Designing a minibinder for a PEGA domain protein

The target is a PEGA domain protein from Aeoliella mucimassa, and the sequence shown may be just one domain of it. The binding site spans several strands and their adjoining loops. All structures here are computed rather than measured, and each mutation's effect is inferred from how a prediction model rates the interface.

Target sequence: MSKLVRSQKCRYIPGKWALAAVVTVAFALAGCQGGNGVTLSGKVTLDGQDVPNGRISFVPLGAGPTASARIEAGKYEVLISEVPLPANYLVRVSSMQPTGIMIKHPDAEGGQLAEEKEVIPAKYNTNSELTIELTSSMEPTWDIELTTDK

The starting design, a helical binder of 67 residues: SEIEYYINYIYKLIREIEERKKPGDEDVVNEYYEMLMDIEKERDKVPPEEILRELKKLLRMVKNYLQ

The predicted pose of the binder on its target:
Amino acid sequence: MSKLVRSQKCRYIPGKWALAAVVTVAFALAGCQGGNGVTLSGKVTLDGQDVPNGRISFVPLGAGPTASARIEAGKYEVLISEVPLPANYLVRVSSMQPTGIMIKHPDAEGGQLAEEKEVIPAKYNTNSELTIELTSSMEPTWDIELTTDK
Amino acid sequence: SEIEYYINYIYKLIREIEERKKPGDEDVVNEYYEMLMDIEKERDKVPPEEILRELKKLLRMVKNYLQ
């Protein structure tokens, strides 16, 4: 297996161990091997309005893990760990909004639920056509503008 | 409708799991959301009683995990 080697600019320890610092060096860049996560963040809007709360999920079309995050105050932040790059992902967005009606089921413990309905169109939800390619050089911000139009 | 009730209940419970912020829960939350999406995707293609059966199975899974 390959060895960990790195040093940048350090005050030297006098003597022969200055070269050994080169061997154990480079924590300044990454800190550890195998930092494979992609952090992605942004805003989510529907017809120009912030999606106040909901969920965004990232489903791999190839290799990689599924990941998701909450949408809060129109914003999301997700970490997709251990993804071999580049990777193509299907993106699903969900936002359940209250209708103002209380519903009850005979078997429901505790009584009533506030009814909520999905407001995100199926083309971004159950039948999502929204995709993104993850790359090591991509911008960490991805704003998502959804529309109820076709 | 009864389908809408189960969908709402499942979403509520998944949200409760997520809000606990326990290590290891994230993968399970992702899986349950995707299972629910897959059931909802089939909603118009299969009889409603079959959808109800699948929703009840998923609800039981989520409740057992949360317990």

At the outset, the binder's helix 1 lies along the target's Ile103, Lys104, His105 and Leu113 and forms salt bridges with Arg55, Arg70 and Glu116. Helix 2 meets the target's Arg55, Ser57, Ser68 and Arg92. Every mutation is in the binder, and each round is compared with the current lead, the best design up to that point.

Round 1. What does Tyr11→Asn, in helix 1, do to predicted binding? Result: The variant is a better predicted binder and becomes the current lead. Both side chains rest against the target's Met96, so this contact apparently needs no aromatic ring. The contacts do not explain the gain itself.

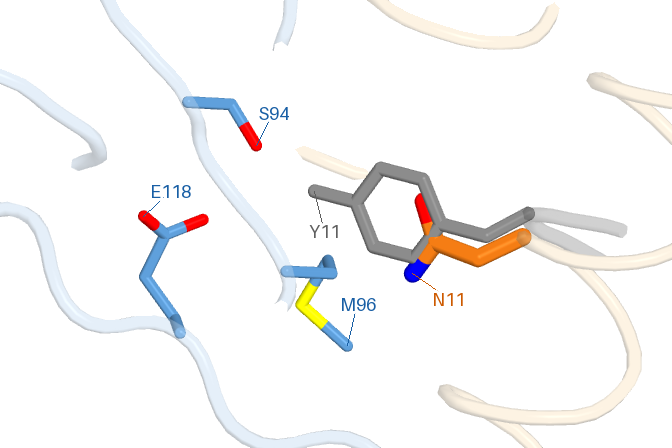
Tyr11→Asn near the target's Ser94, Met96 and Glu118, with the old side chain gray, the new one orange and target residues blue. In every panel, a dashed line is a polar contact in that particular model; only those that persist from model to model count as bonds in the text.

Round 2. How does the design fare with Glu4→Asn in helix 1 and Tyr33→Phe in helix 2? Result: It is predicted to bind more tightly, and both mutations are kept. Position 4 has no lasting target contact either way. Phe33 lies against the target's Arg55, Ser57 and Ser94 just as tyrosine did, suggesting that the hydroxyl is dispensable. Neither mutation can be credited alone.

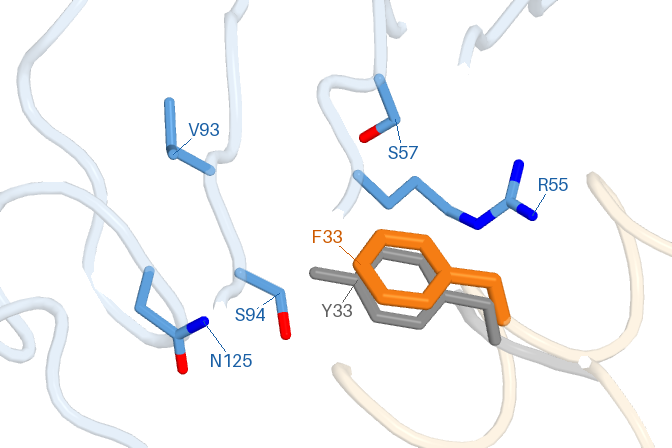
Tyr33→Phe with the target's Arg55, Ser57 and Ser94.

Round 3. What follows from Glu26→Tyr, Glu34→Arg, Met37→Asn and Lys41→Leu, all in helix 2? Result: This is a far poorer predicted binder, and the lead stands. Tyr26 gains hydrogen bonds to the target backbone at Ser68 and Leu79, and Leu41 still touches Thr126. However, Arg34 loses the glutamate's hydrogen bond to the target's Ser57, its contact with Val59 and its salt bridge with Arg92, while Asn37 only grazes Arg92. Replacing that arginine's acidic partner with a positive charge is a plausible cause.

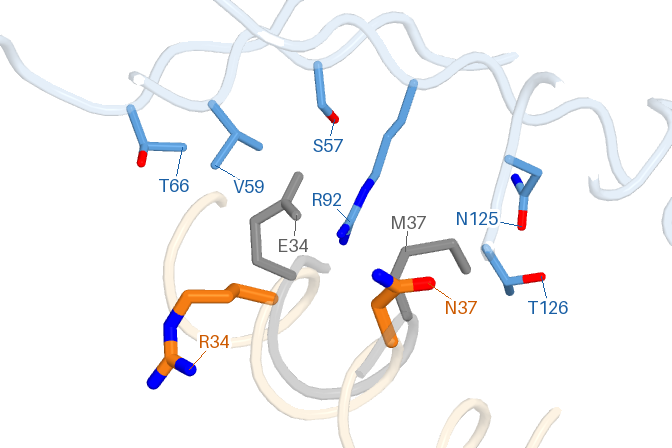
Glu34→Arg and Met37→Asn with the target's Ser57, Val59 and Arg92.

Round 4. What happens with Met37→Tyr and Lys41→Ser in helix 2? Result: The design is predicted to bind more weakly, so both are dropped. Tyr37 keeps methionine's contact with the target's Arg92 and adds Ser94, and Ser41 still meets Thr126. Yet the binder shifts, and contacts are lost at its positions 5, 30 and 33. The bulkier ring may displace the helix, though its effect is not isolated.

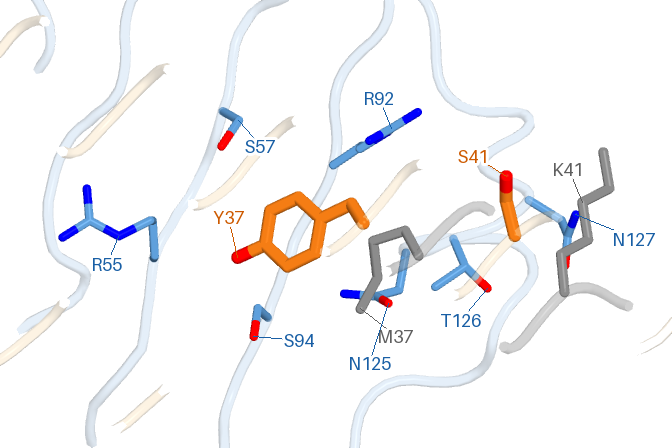
Met37→Tyr and Lys41→Ser with the target's Arg92, Ser94 and Thr126.

Round 5. How do Ile7→Glu and Glu18→Asn in helix 1 combine with Glu34→Val and Glu40→Gln in helix 2? Result: Predicted binding is much weaker, and none is kept. Asn18 still touches the target's Arg70 but loses the salt bridges to it and to Arg55. Val34 gives up the Ser57 hydrogen bond and the Arg92 salt bridge. Positions 7 and 40 had little contact to lose, so removing two acids from an arginine-rich surface is the likelier explanation.

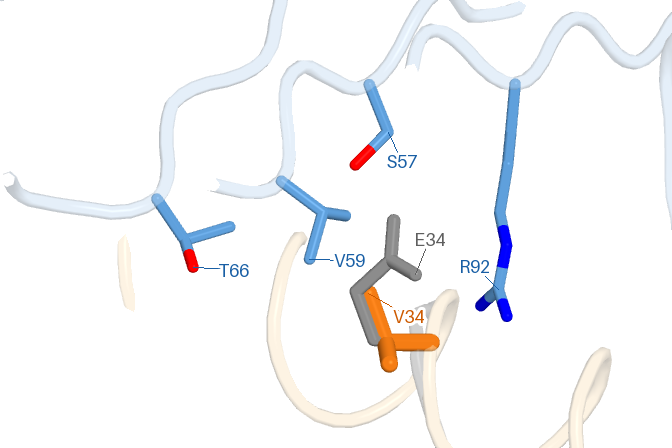
Glu34→Val with the target's Ser57, Val59 and Arg92.

Round 6. What is the effect of reversing a charge in helix 1 with Glu19→Lys? Result: Predicted binding is about the same, and the lead stays. Glu19 paired with the target's Arg70 in the starting design but has no consistent contact in the current lead, and neither does lysine. That may be why the reversal matters so little.

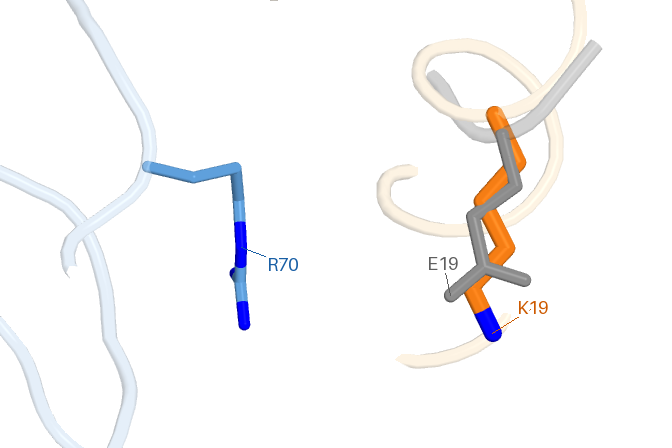
Glu19→Lys with the target's Arg70.

Round 7. What does Lys41→Pro do in helix 2? Result: It makes a much poorer predicted binder and is discarded. Proline still touches the target's Thr126, but the binder's Tyr5, Lys12 and Asn30 lose contacts with the target's Gly111, Leu113 and Ser68, respectively. Proline cannot donate a backbone hydrogen bond, so it probably distorts the helix and unsettles distant parts of the interface.

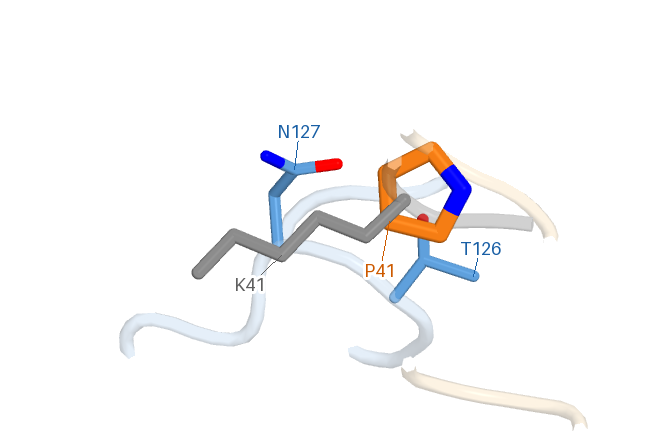
Lys41→Pro with the target's Thr126 and Asn127, the old binder laid onto the new pose.

Round 8. How do the neighboring helix 2 mutations Val29→Phe and Asn30→His fare? Result: The variant is predicted to bind far more weakly, leaving the lead in place. Phe29 only brushes the target's Arg55 and Ser68. His30 retains asparagine's contacts with Ala67 and Ser68, hydrogen bond included, and adds Thr66. These contacts do not account for the drop, although two larger side chains might crowd the site.

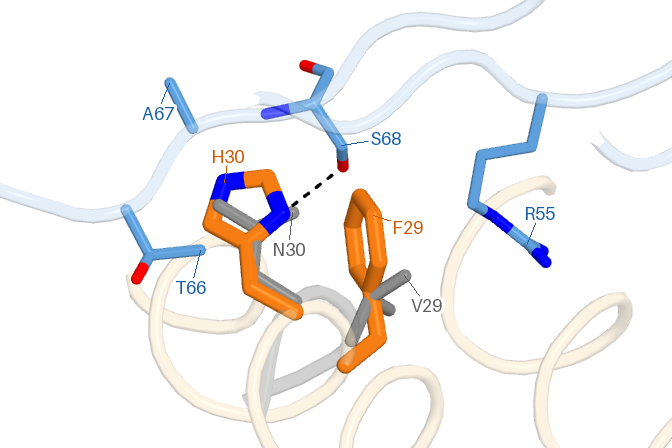
Val29→Phe and Asn30→His with the target's Arg55, Thr66, Ala67 and Ser68.

Round 9. What comes of Tyr5→Leu and Glu18→Tyr in helix 1, with Asn30→Ser and Met37→Ser in helix 2? Result: A far poorer predicted binder emerges, and the set is dropped. The binder shifts, and Leu5 trades tyrosine's contacts with the target's His105, Gly111 and Leu113 for Pro106. Ser30 keeps the hydrogen bond to Ser68 but packs less, and Ser37 scarcely reaches Arg92. Tyr18 forfeits the salt bridges to Arg55 and Arg70, a possible cause shared with round 5.

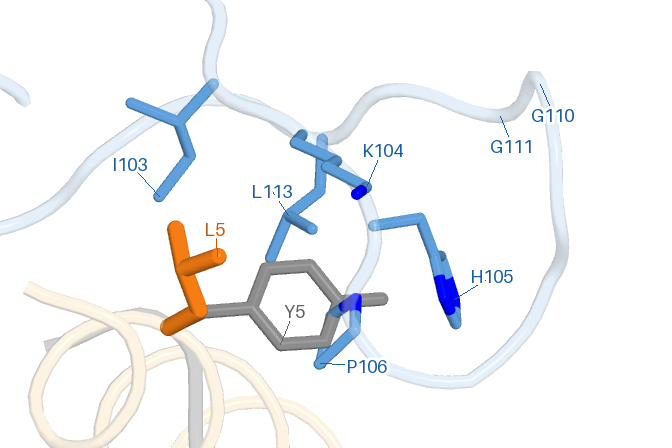
Tyr5→Leu with the target's Ile103, Lys104, His105, Pro106 and Leu113.

Round 10. What do Glu26→Asn and Lys41→Tyr bring to helix 2? Result: The pair is predicted to bind more weakly and is not kept. Position 26 loses a faint contact with the target's Ser68, while Tyr41 touches Asn127 as well as Thr126. The binder also shifts, but the contacts offer no clear reason for the decline.

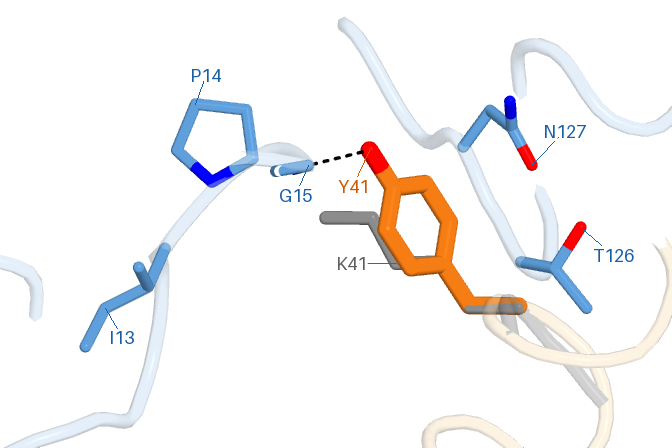
Lys41→Tyr with the target's Thr126 and Asn127, the old binder laid onto the new pose.

Round 11. How does Tyr5→Gln in helix 1 affect the design? Result: It gives a better predicted binder, which becomes the current lead. Tyrosine lay against the target's Ile103, Lys104, His105 and Leu113 and hydrogen-bonded to the Gly111 backbone, whereas glutamine touches just Lys104 and Pro106. The binder shifts, bringing its Tyr6 and Tyr9 onto the target's Pro106, and Tyr9 onto His105. Removing one ring may let two others settle against this loop. Similar contacts appear with Leu5 in round 9, where the accompanying mutations may have masked any benefit.

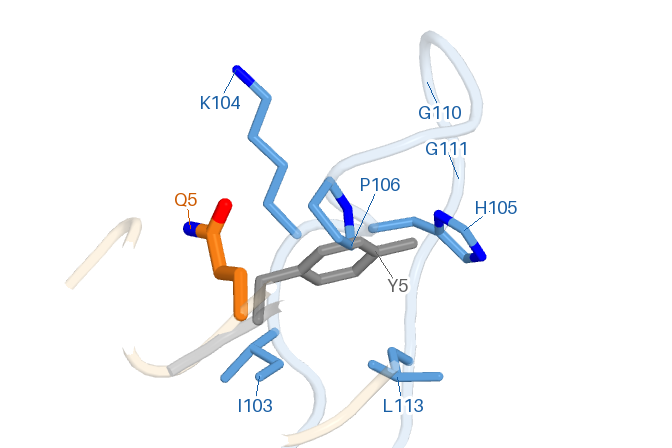
Tyr5→Gln with the target's Ile103, Lys104, His105, Pro106 and Leu113.

Round 12. What happens when Asn8→Ile and Glu19→Asp in helix 1 join Asn30→Ala and Lys41→Arg in helix 2? Result: The design is predicted to bind more tightly, and all four carry forward. Ile8 gives up asparagine's contact with the target's Ile103 and its hydrogen bond to the Glu116 backbone, and lies against Leu113, Glu115 and Glu116. Asp19 holds a salt bridge to Arg70, as Glu19 had again come to do. Ala30 loses the Ser68 hydrogen bond and sits against Thr66 and Ala67. Arg41 keeps the Thr126 contact, despite nearing the like-charged Arg92. Nonpolar packing and alanine's preference for helices may help, but the contributions cannot be separated.

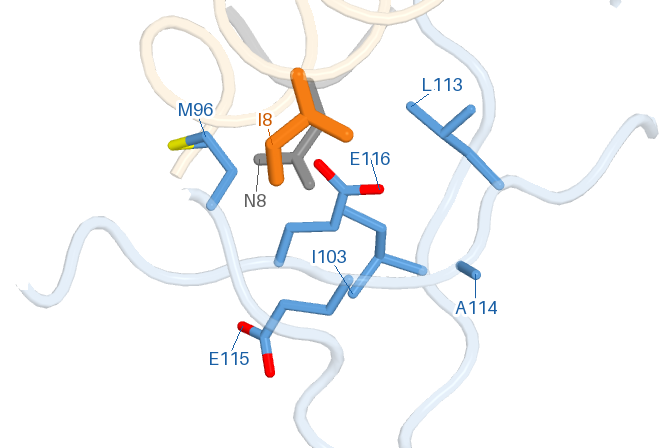
Asn8→Ile with the target's Ile103, Leu113, Glu115 and Glu116.

Round 13. What is the outcome of Lys12→Arg in helix 1 with Arg41→Phe in helix 2? Result: Predicted binding is essentially unchanged, so the lead remains. Arg12 leans more fully on the target's Leu113, and Phe41 removes the like-charge pairing with Arg92 while adding Asn127 to its Thr126 contact. The binder's Lys63, in helix 3, stops packing against the target's Asp107. These effects may be small or may cancel.

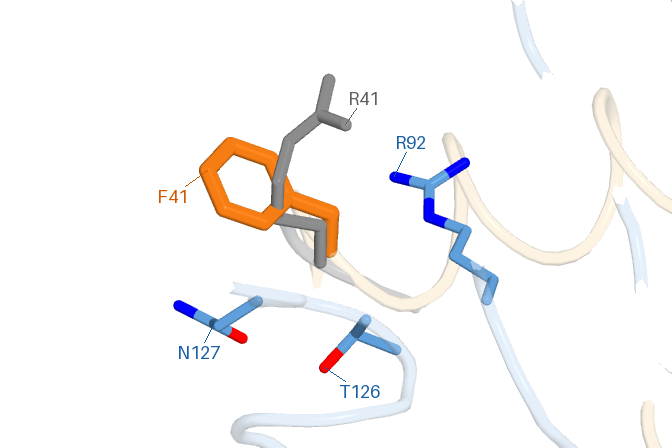
Arg41→Phe with the target's Arg92, Thr126 and Asn127.

Round 14. What does Ile14→Asp do in helix 1? Result: The variant is a poorer predicted binder and is set aside. Isoleucine hardly touched the target's Arg55, while aspartate forms salt bridges with both Arg55 and Arg70. But the binder shifts, and its Glu18 loses a salt bridge and its Arg15 a backbone hydrogen bond, both with Arg70. The new acid may compete for an arginine that was already well paired.

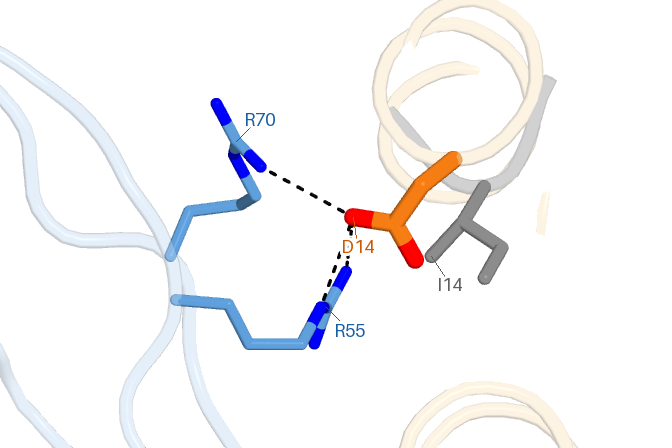
Ile14→Asp with the target's Arg55 and Arg70, the old binder laid onto the new pose.

Round 15. What follows from shortening a helix 2 side chain with Glu34→Asp? Result: The two designs are comparable predicted binders, and Glu34 stays. Aspartate loses the hydrogen bond to the target's Ser57 but keeps the Val59 contact and the Arg92 salt bridge. Together with rounds 3 and 5, this suggests that the charge matters more than the hydrogen bond.

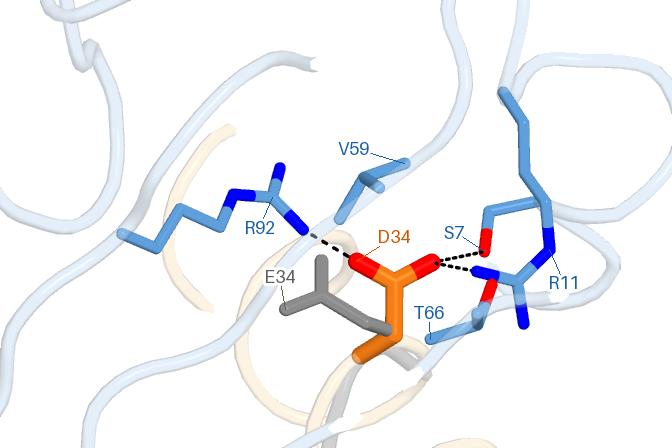
Glu34→Asp with the target's Val59, Thr66 and Arg92, the old binder laid onto the new pose.

Round 16. How does Asn11→Asp fare in helix 1? Result: Predicted binding hardly moves, and Asn11 is retained. By now asparagine only skims the target's Met96, and aspartate instead sits near the like-charged Glu116. The position seems too loosely engaged for that repulsion to cost much.

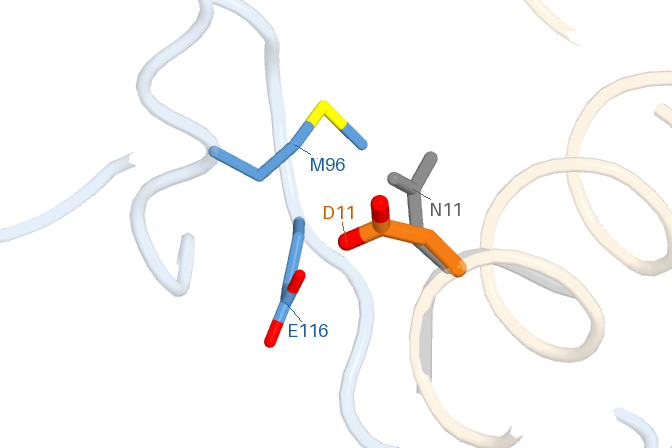
Asn11→Asp with the target's Met96 and Glu116.

Round 17. What is the effect of lengthening a helix 2 side chain with Asp38→Glu? Result: The variant is predicted to bind about as well as the lead, which keeps Asp38. Either acid forms a salt bridge with the target's Arg92, whose flexible side chain can presumably accommodate both lengths.

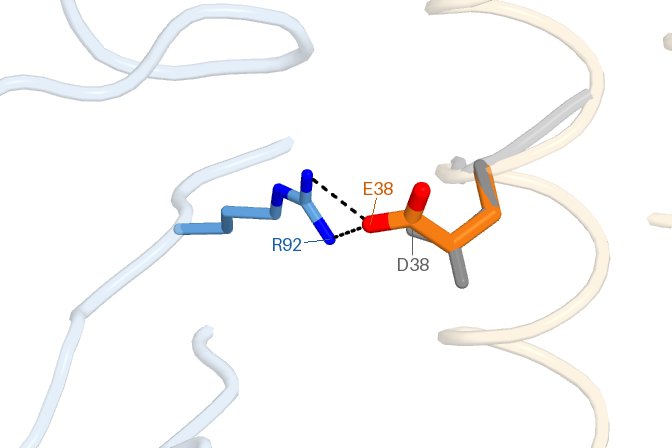
Asp38→Glu with the target's Arg92.

The best design overall comes from round 12. It is a far better predicted binder than the start, and its interface is modelled with confidence. It carries Glu4→Asn, Tyr5→Gln, Asn8→Ile, Tyr11→Asn, Glu19→Asp, Asn30→Ala, Tyr33→Phe and Lys41→Arg.

Final sequence: SEINQYIIYINKLIREIEDRKKPGDEDVVAEYFEMLMDIERERDKVPPEEILRELKKLLRMVKNYLQ

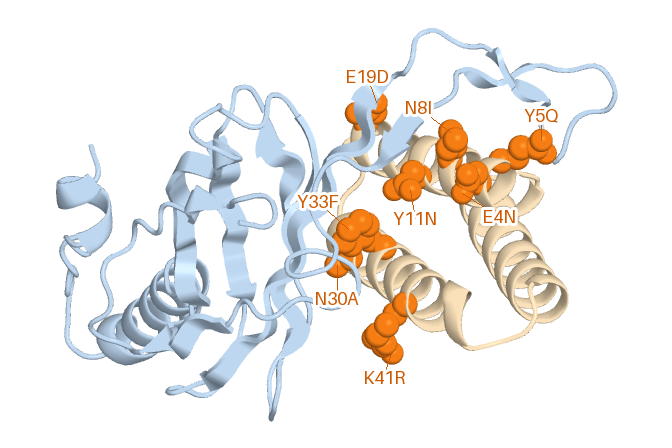
The whole final complex, with the target pale blue, the binder pale orange and side chains that differ from the start as orange spheres.

What does this target want from a binder? The predictions favor acids facing its arginines: binder Glu18 for Arg55 and Arg70, and either acid at positions 34 and 38 for Arg92. Asp19 also pairs with Arg70 but appears less important. At the target's His105 to Asp107 loop, they favor the binder's Tyr6 and Tyr9 rings, with glutamine rather than tyrosine at position 5. Nonpolar binder side chains fill out the modelled interface: Ile8 against the target's Leu113, a small Ala30 against Thr66 and Ala67, Phe33 against Arg55, Ser57 and Ser94, and Met37 against Arg92. The binder's Arg15 and Lys63 pair with the target's Glu116 and Asp107, respectively.

The predictions argue against proline at binder position 41 and an extra acid at 14. Less firmly, because these mutations came in groups, they discourage removing the acids at 18 and 34, enlarging 29 and 30 together, or replacing Met37.